The target is a MATH domain-containing protein from Endozoicomonas.

Target sequence: MKVWRFKILVGYCFALFANLLLSSDGFAFSDTEKRITSLKLMMHAKVSTLKHHNVRLLWKIEGYTQKMLDAITGRKTAIYSPPIYTSPFGYQFRAKLYLNGDGLGQGTHLSLFFVLMKGDYDEFLPWPFQKKITMTLIDQANAGNVTDAFFSDPCSSSFQKPVSDMNIAIGIPTFLPLSTVDKMDNRQFIKDDTLFIQLNVD

Starting nanobody, numbered sequentially along the chain: QVQLVESGGGLVQAGGSLRLSCAASGSIFSNLDVGWYRQAPGKQRDFLAVITYKGETVYADSVKGRFTISRDNAKNTAYLQMNSLKVEDTAVYYCAAEERYLESVVYWGQGTQVTVSS

Predicted structure:
């Protein structure tokens, strides 16, 4: 794990700085000051480690044309990503996408949802689920992704401990207009019949 | 629970204009997507327009250029401005709303009659 290297490097830089400051006054620092400094460095490293547990789901969707036809005809209105865990002993979730939309987005928008799933470790996790969920449609021409985000709502049943395989999906029914999916100025979301959806859970 | 009340319907002569209003209550209006639909006797309910919580709009091809959807978040109200009305625009017009992050939960108004005479 790279936390050890960061801890050593920060400690080394701090020690050099402290040595420069003390070179003229003769080393009056107590062991308590060194221990406080070490605790601050360890706390910084732990915070950085927790931030690195931000999970990114990158969902490659092939066969866009057939999947859109299936959505339009009603044969398969929605598709799901593979399930993923937020951490080794974390929450289980997946993405749900309606290529021809759902609700007020039906026929006009891509509708994109987060689905919290029953996970193996739910008895050991805090509930309700409290995370920021960021949803991205990747621009394969690198001119500008489409991104939106929301915080989990502790009052929503979608973020409570699951009692069935999947909670009710929650997300953005009007994520992106269908009129812009295939053709945007210098942006390209569909390339080689493929699109990429990204979910970040912080 | 979101409640929607349409107003502004009535009788209008072909070529005329009418403005429909949809007043919403029971939710934070700025979190709602709002749409307008219509249903003529013996026909399916047709999509007309939607305005998202971000103010983005999408129109059905049949009304593009004649109808304009808008919203006033301070008044918790969405509007449908209908210009160049035709006899075939005669229908019951419905407001619909959806909270931006809930799957498949759509609220409907009671509808308002619009009748276009030749």
């Amino acid at each position: 794990m790279k936390v050890w290297r960061f801890k050593i490097l920060v400690g080394y830089c701090f020690a050099l700085f402290a040595n420069l400051l003390l070179s003229s006054d003769g080393f009056a620092f107590s062991d308590t000051e060194k221990r406080i400094t070490s605790l601050k460095l360890m706390m910084h490293a732990k915070v950085s480690t927790l931030k690195h547990h931000n999970v990114r789901l990158l969902w490659k969707i092939e066969g866009y044309t057939q999947k859109m036809l299936d959505a339009i005809t009603g044969r398969k209105t929605a598709i799901y990503s593979p399930p993923i865990y937020t951490s080794p002993f974390g929450y289980q979730f997946r993405a749900k996408l309606y290529l021809n939309g759902d609700g007020l987005g039906q026929g006009t928008h891509l509708s994109l949802f987060f689905v919290l799933m029953k996970g193996d470790y739910d008895e050991f996790l805090p509930w309700p689920f409290q995370k920021k969920i960021t949803m991205t449609l990747i621009d394969q021409a690198n001119a500008g992704n489409v991104t939106d985000a929301f915080f989990s709502d502790p009052c929503s049943s979608s973020f409570q401990k699951p009692v069935s395989d999947m909670n009710i999906a929650i997300g953005i029914p009007t994520f992106l207009p269908l009129s812009t999916v295939d053709k945007m100025d210098n942006r390209q979301f569909i390339k080689d019949d493929t699109l990429f959806i990204q979910l970040n859970v912080d | 629970q979101v409640q929607l009340v349409e107003s502004g319907g009535g009788l209008v002569q072909a070529g005329g204009s009418l403005r429909l209003s949809c007043a919403a209550s029971g939710s934070i209006f700025s979190n709602l997507d709002v749409g307008w639909y219509r249903q003529a006797p013996g026909k399916q309910r047709d999509f007309l327009a939607v305005i998202t919580y971000k103010g983005e709009t999408v129109y059905a091809d049949s009304v593009k250029g004649r109808f304009t959807i808008s919203r006033d978040n301070a008044k918790n109200t969405a509007y449908l401005q209908m210009n160049s009305l035709k006899v075939e625009d005669t229908a019951v017009y419905y407001c619909a709303a959806e909270e931006r992050y809930l799957e498949s939960v759509v609220y409907w108004g009671q509808g308002t009659q619009v009748t276009v005479s030749s």

Every structure and binding outcome here comes from prediction, and none has been measured.

Round 1. Is the Y101→S variant predicted to bind more strongly than its parent, the starting nanobody?

Result: Yes, stronger, and it becomes the parent. In the binder's CDR3, Y101 rests against target I170 and forms a backbone-to-backbone hydrogen bond with target G171. Serine keeps both interactions, so the aromatic ring appears unnecessary beside this strand. The contacts do not explain why removing it helps.

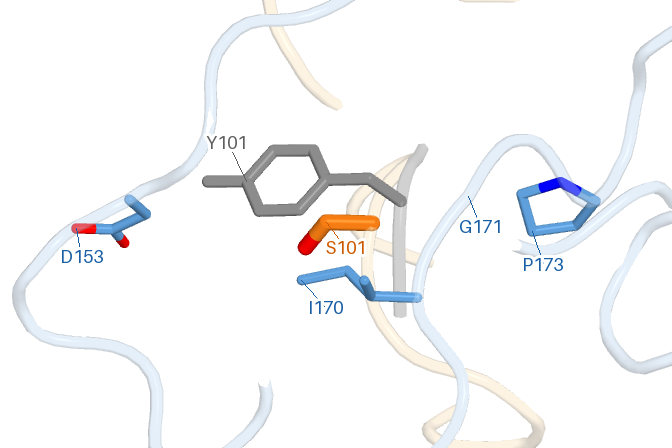
Y101→S beside target I170 and G171, with the old side chain gray, the new one orange and target residues blue. The close-ups each come from a single predicted structure, whose polar contacts are dashed; the description keeps to bonds found in a majority of the models.

Round 2. Does Y53→L + L102→S compromise predicted binding relative to the parent?

Result: No, it is an improvement, and both mutations carry forward. In CDR2, leucine lacks the hydroxyl of Y53, and the hydrogen bond to target D148 disappears. In CDR3, L102 lay against target I170, whereas serine only grazes that area. Binder V50 also settles against target L104, a hydrophobic pairing that may help, but neither mutation can be credited alone.

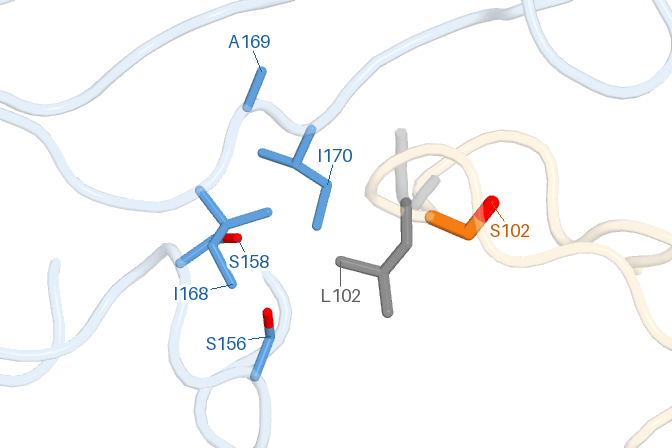
L102→S near target I168, A169 and I170.

Round 3. Say we engineer R100→K into the binder. Is the prediction a gain, a loss or no real change?

Result: A large loss, so the parent stays. Lysine preserves this CDR3 position's salt bridge to target D148, but the backbone hydrogen bond with target I172 gives way to simple packing. In this parent, keeping the positive charge is not enough, perhaps because arginine also helps seat the loop.

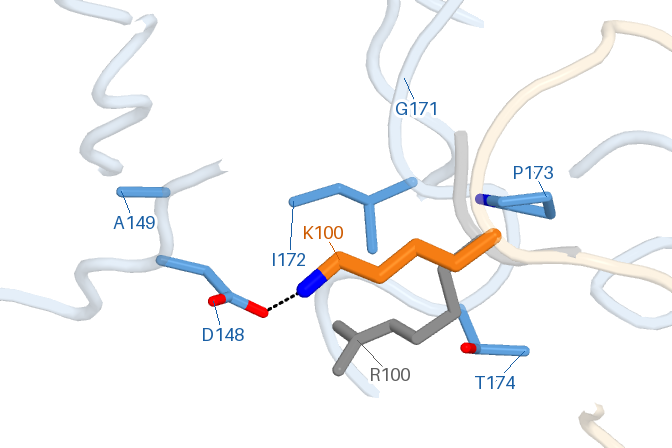
R100→K with target D148 and I172.

Round 4. What happens to modelled binding if we go with G35→A + S101→D?

Result: It gets much weaker. In CDR1, alanine presses on target L104 where glycine hardly reached it. In CDR3, D101 stays against target I170 but loses the backbone bond to target G171. The binder shifts, and its Y37 and V50 leave target L104. Crowding from the added methyl group or a charge beside a nonpolar surface could each be responsible.

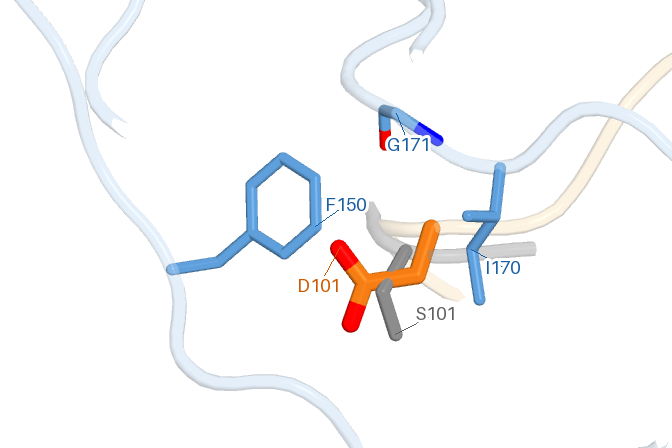
S101→D near target F150, I170 and G171.

Round 5. Is the S101→D + E103→D variant expected to be a stronger binder than the parent?

Result: No, much weaker. D101 again lacks the bond to target G171, and now only skims target F150, I170 and G171. Further along CDR3, the shorter D103 keeps contact with target A169 and adds target I168, while binder V50 loses target L104. Aspartate at 101 is common to this loss and the previous one, which makes it a suspect, though it is not tested alone.

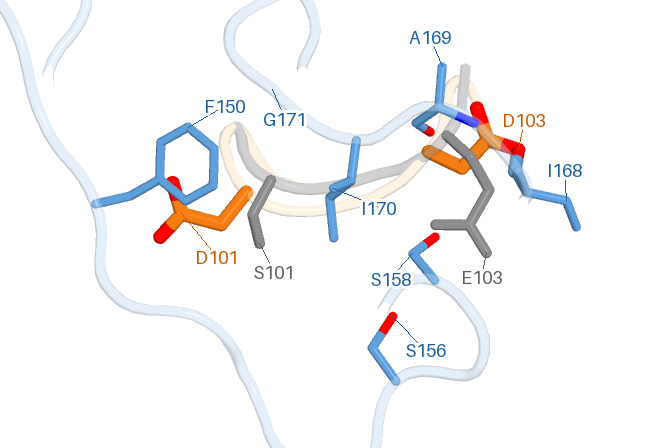
S101→D + E103→D near target F150, I168, A169, I170 and G171.

Round 6. Does V58→T + E98→L compromise binding in the prediction?

Result: Yes, severely, and the variant has no reliable placement on the target. In the parent, V58 of CDR2 lies against target T108, H109 and P177. E98 of CDR3 touches target L104 and P173 and hydrogen-bonds to the L104 backbone, despite sitting near the like charge of target D102. Threonine adds polarity to a packing site and leucine removes it from a polar one, but we cannot tell which matters.

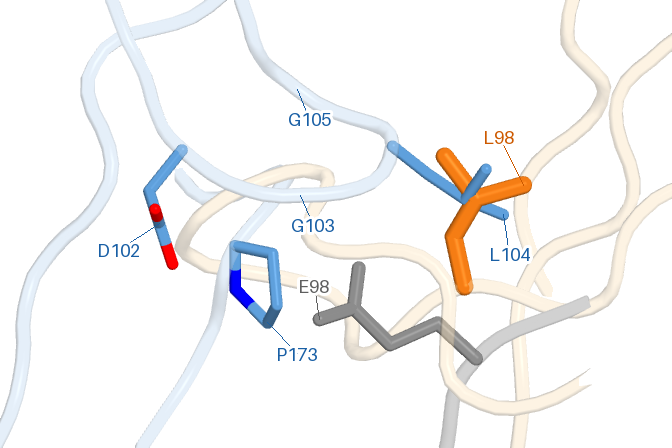
E98→L laid onto the parent's pose, near target D102, L104 and P173.

Round 7. Suppose we build in D33→G + E99→R. Should we expect a gain, a loss or no real change in binding?

Result: A large loss. D33 in CDR1 sits against target T174 and hydrogen-bonds to it, and glycine has no side chain to do either. E99 in CDR3 had no lasting target contact, and arginine merely brushes target P173. Binder Y37 also loses target L104. Giving up the hold on T174 is a plausible cause.

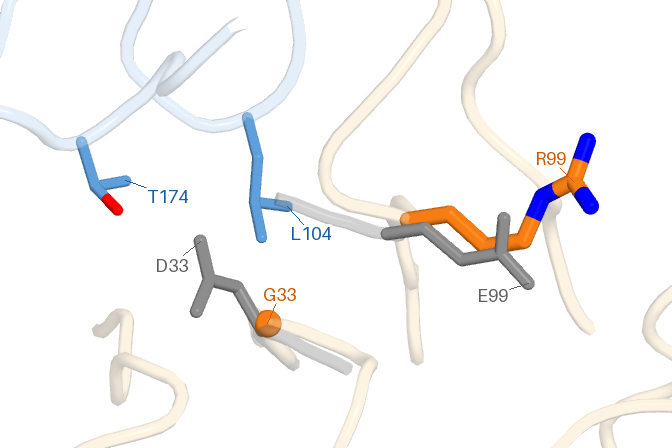
D33→G + E99→R with target L104 and T174.

Round 8. What does the prediction make of binding if we go with K54→R + R100→Y?

Result: It gets much weaker, with no dependable bound structure. In the parent, K54 in CDR2 and R100 in CDR3 both form salt bridges with target D148. Arginine retains the charge at 54, but tyrosine removes it at 100. That may be the costlier change, although the pair does not separate them.

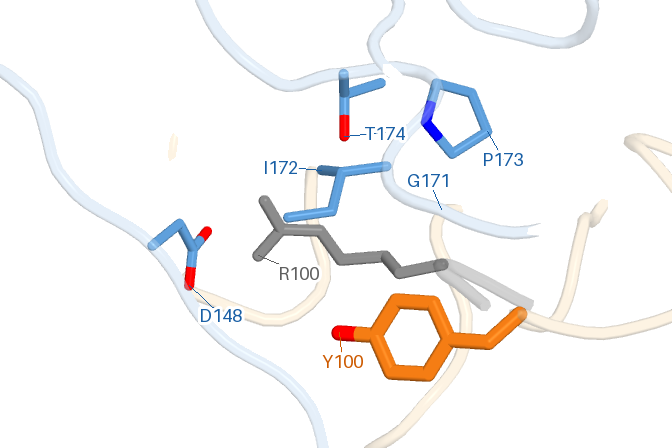
R100→Y laid onto the parent's pose, near target D148 and I172.

Round 9. Is the D33→S + E99→P variant a stronger predicted binder than the parent?

Result: No, far weaker. S33 only grazes target L104 and T174, without aspartate's hydrogen bond. Proline, which restricts the CDR3 backbone, makes just a glancing contact with target P173. Binder R100 gains a hydrogen bond to the backbone of target A149, while binder V58 loses target P177.

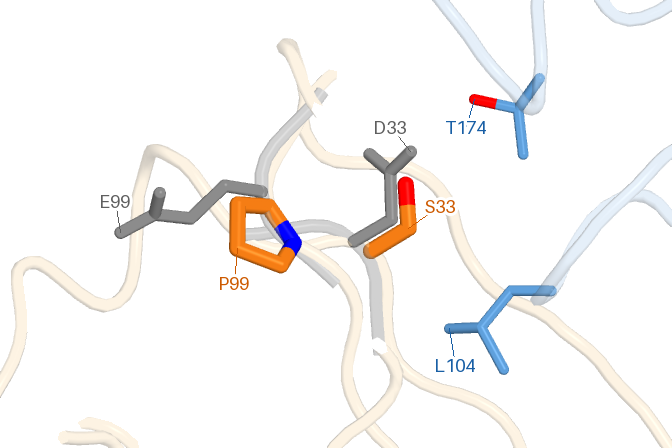
D33→S + E99→P with target L104 and T174.

Round 10. Does D33→S by itself compromise modelled binding?

Result: Yes, severely, so the previous loss can occur without proline. The hydrogen bond to target T174 disappears again, binder V50 leaves target L104, and binder V58 leaves target P177. A new hydrogen bond from binder E56 to target H109 does not make up the difference. In this parent, the shorter serine seems unable to hold T174.

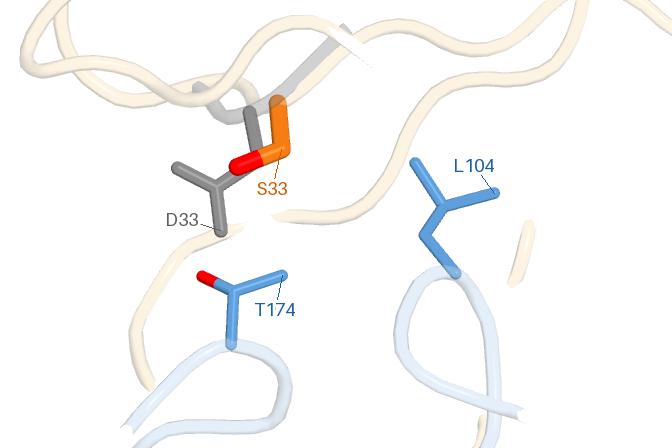
D33→S with target L104 and T174.

Round 11. Say we introduce G35→A + T52→K. Gain, loss or no real change in predicted binding?

Result: A large loss, with no trustworthy bound arrangement. In the parent, T52 of CDR2 fits against target T174, and G35 lies just within reach of target L104. Both mutations add bulk, and lysine adds charge too, so crowding is a reasonable guess.

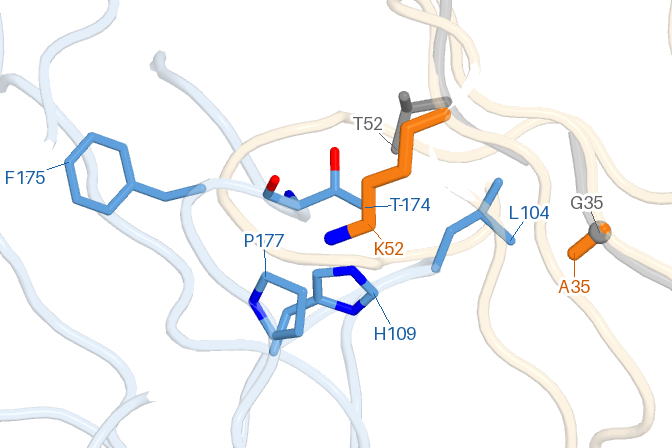
G35→A + T52→K laid onto the parent's pose, near target L104, T174 and F175.

Round 12. What happens to computed binding with K54→D + A97→S + E98→I?

Result: It gets much weaker, and the binder's position becomes uncertain. Aspartate at 54 would face target D148 with a like charge in place of a salt bridge. In CDR3, serine adds polarity where A97 grazes target L104, and isoleucine cannot reproduce the side-chain hydrogen bonding of E98. Repulsion is an attractive explanation, but any of these could contribute.

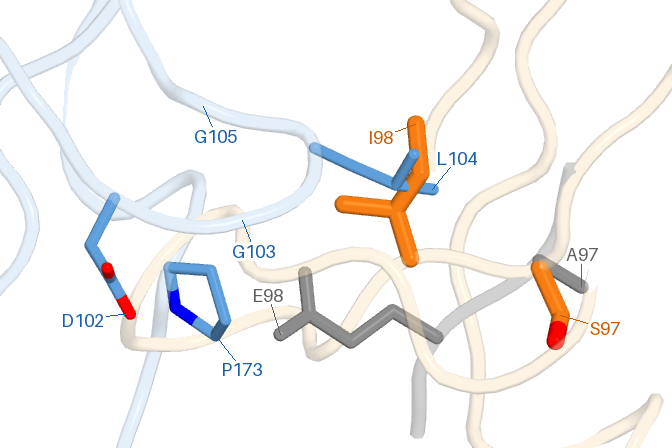
A97→S + E98→I laid onto the parent's pose, near target G103, L104 and P173.

Round 13. Is the D33→L + E103→D variant predicted to bind more strongly than the parent?

Result: No, much more weakly, and no convincing complex emerges. Leucine is close to aspartate in size but cannot make its hydrogen bond to target T174. At 103, aspartate shortens the side chain that rested on target A169. Both mutations echo earlier losses, and their effects cannot be told apart.

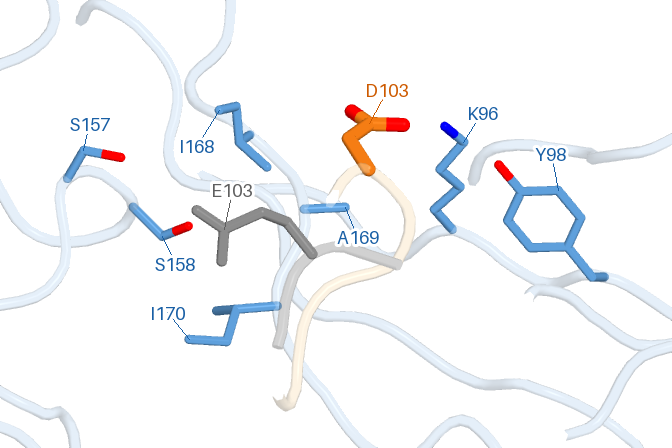
E103→D near target I168, A169 and I170.

Round 14. Does T52→V + A96→D + E98→D compromise expected binding?

Result: Yes, severely, again without a reliable placement. Valine removes the hydroxyl of T52 beside target T174. D96 puts a charge at the base of CDR3, where alanine lightly touched the hydrophobic target L104. D98 keeps the negative charge near target D102 but has less reach. Burying D96 could be costly, though that remains an inference.

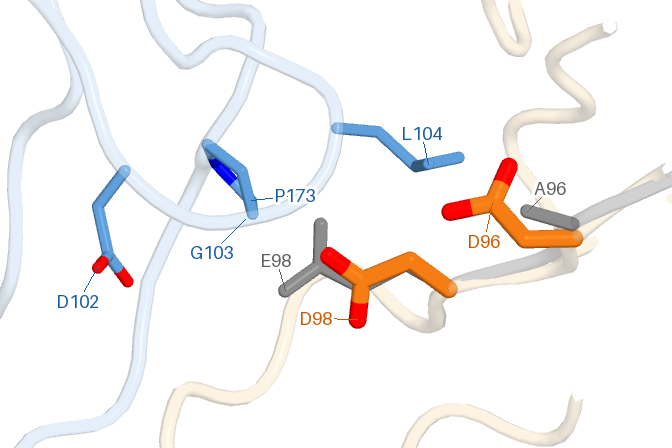
A96→D + E98→D laid onto the parent's pose, near target D102, L104 and P173.

Round 15. Say we engineer in E98→S alone. Is the predicted effect a gain, a loss or no real change?

Result: No real change, and the parent stays. Serine still contacts target L104 but gives up the hydrogen bond to its backbone and the packing with target P173. It also removes the like charge near target D102, so these effects may cancel. The earlier losses involving position 98 therefore cannot simply be blamed on removing glutamate.

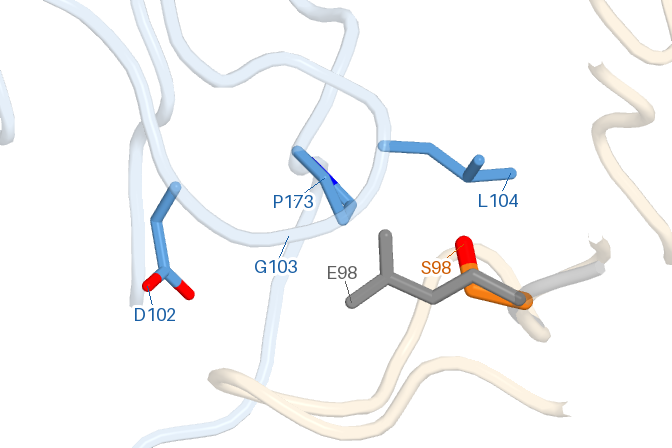
E98→S with target D102, L104 and P173.

Round 16. What happens to modelled binding if we go with D33→S + R100→K?

Result: It improves, and this variant becomes the parent, even though each mutation alone brought a large predicted loss. S33 still only skims target T174. K100 keeps the salt bridge to target D148 and hydrogen-bonds to the backbone of target A149, replacing arginine's backbone bond with target I172.

The neighboring CDR3 residues change partners too. Binder S101 now rests on target F150, while binder S102 forms the backbone bond with target G171 and touches target P173. Binder E98 no longer sits close to target D102, though binder V58 loses target H109 and P177. Together the mutations seem to let CDR3 settle differently along the target, something neither achieves alone.

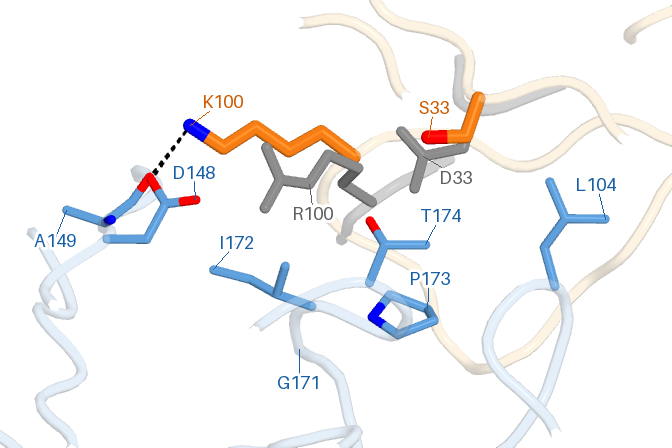
D33→S + R100→K with target D148, A149, I172 and T174.

Round 17. Is the T52→S + L53→Y + E98→S variant a stronger predicted binder than this parent?

Result: Yes, stronger, and all three carry forward. The restored Y53 hydrogen-bonds to target D148 and lies against it and target I172, using both hydroxyl and ring. S52 draws back from target T174, while binder S33 now packs and hydrogen-bonds there. S98 keeps contact with target L104 but loses the hydrogen bond to it and the contact with target P173.

Elsewhere, binder K54 trades its salt bridge with target D148 for a hydrogen bond to the backbone of target F175. Binder Y37 loses target L104, and binder S102 loses target P173. The tyrosine contacts look useful, but round 2 improved while removing this residue, so the credit belongs to the combination.

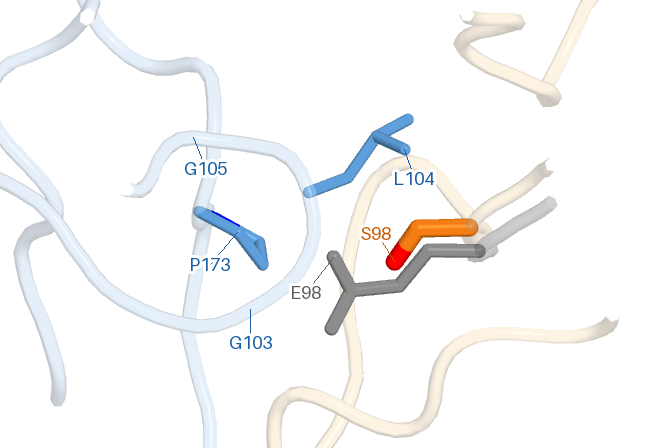
E98→S with target G103, L104 and P173.

Round 18. Does V50→T + S101→R compromise predicted binding relative to the parent?

Result: Yes, severely, so the parent stays. In CDR2, the more polar T50 contacts target H109 in place of the hydrophobic target L104. The long, charged R101 lies on target I170, whereas serine lay on target F150. Binder K54 returns from target F175 to D148, binder E56 loses target P177, and binder E103 loses a hydrogen bond to target S156. Either mutation could drive this rearrangement.

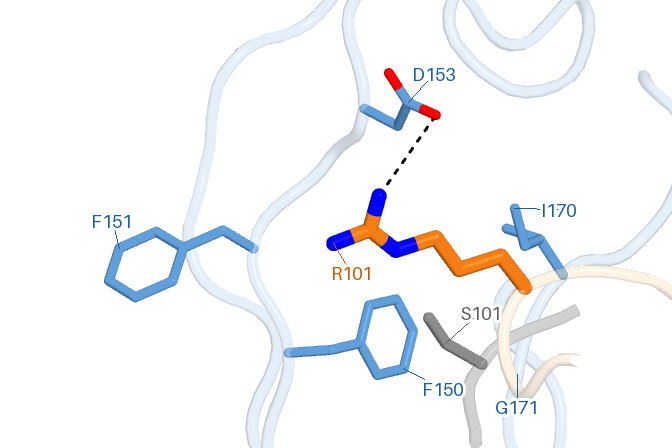
S101→R near target F150, D153 and I170.

The best design is the one from round 17, predicted to bind far better than the start and with a confidently modelled interface. It carries D33→S + T52→S + E98→S + R100→K + Y101→S + L102→S, with Y53 back in place.

Final sequence: QVQLVESGGGLVQAGGSLRLSCAASGSIFSNLSVGWYRQAPGKQRDFLAVISYKGETVYADSVKGRFTISRDNAKNTAYLQMNSLKVEDTAVYYCAASEKSSESVVYWGQGTQVTVSS

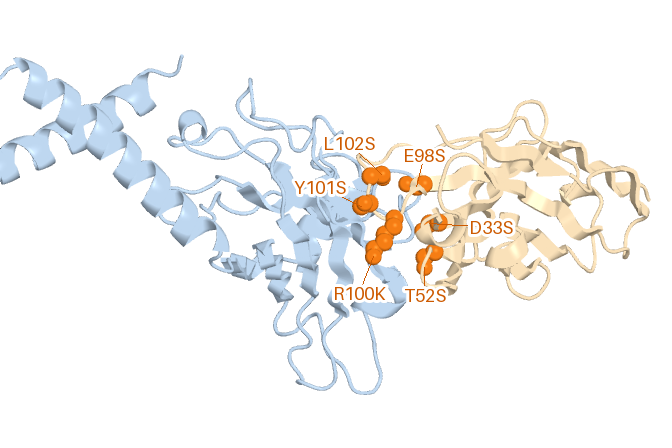
The final complex, with the target pale blue, the binder pale orange and side chains that differ from the start as orange spheres.

The predictions favor a binder whose CDR3 follows the target's strands closely. Positively charged K100 meets target D148 and the A149 backbone, small S101 rests on target F150, and S102 pairs with the G171 backbone. Binder E103 hydrogen-bonds to target S156 and S158 and lies against target I168 and I170, while binder S104 hydrogen-bonds to target D102. From CDR2, Y53 adds a hydroxyl for target D148 and a ring for target I172, and K54 reaches the backbone of target F175.

Around target L104, the favored arrangement is compact and mostly nonpolar, with binder V50 and V106 joined by the small S98. Binder F47 and V58 cover target T108, and V58 and E56 cover target P177. Target T174 is best met by a short polar side chain at binder position 33, with serine favored only alongside K100.

The predictions argue against charge at binder position 101, added bulk at 35 or 52, a hydrophobic residue at 33 or 98, and acidic residues facing target D148 or L104. These warnings are tentative because they come from combined mutations. The firmest lesson is that positions 33 and 100 need to be judged together, since two mutations that each weaken predicted binding strengthen it as a pair.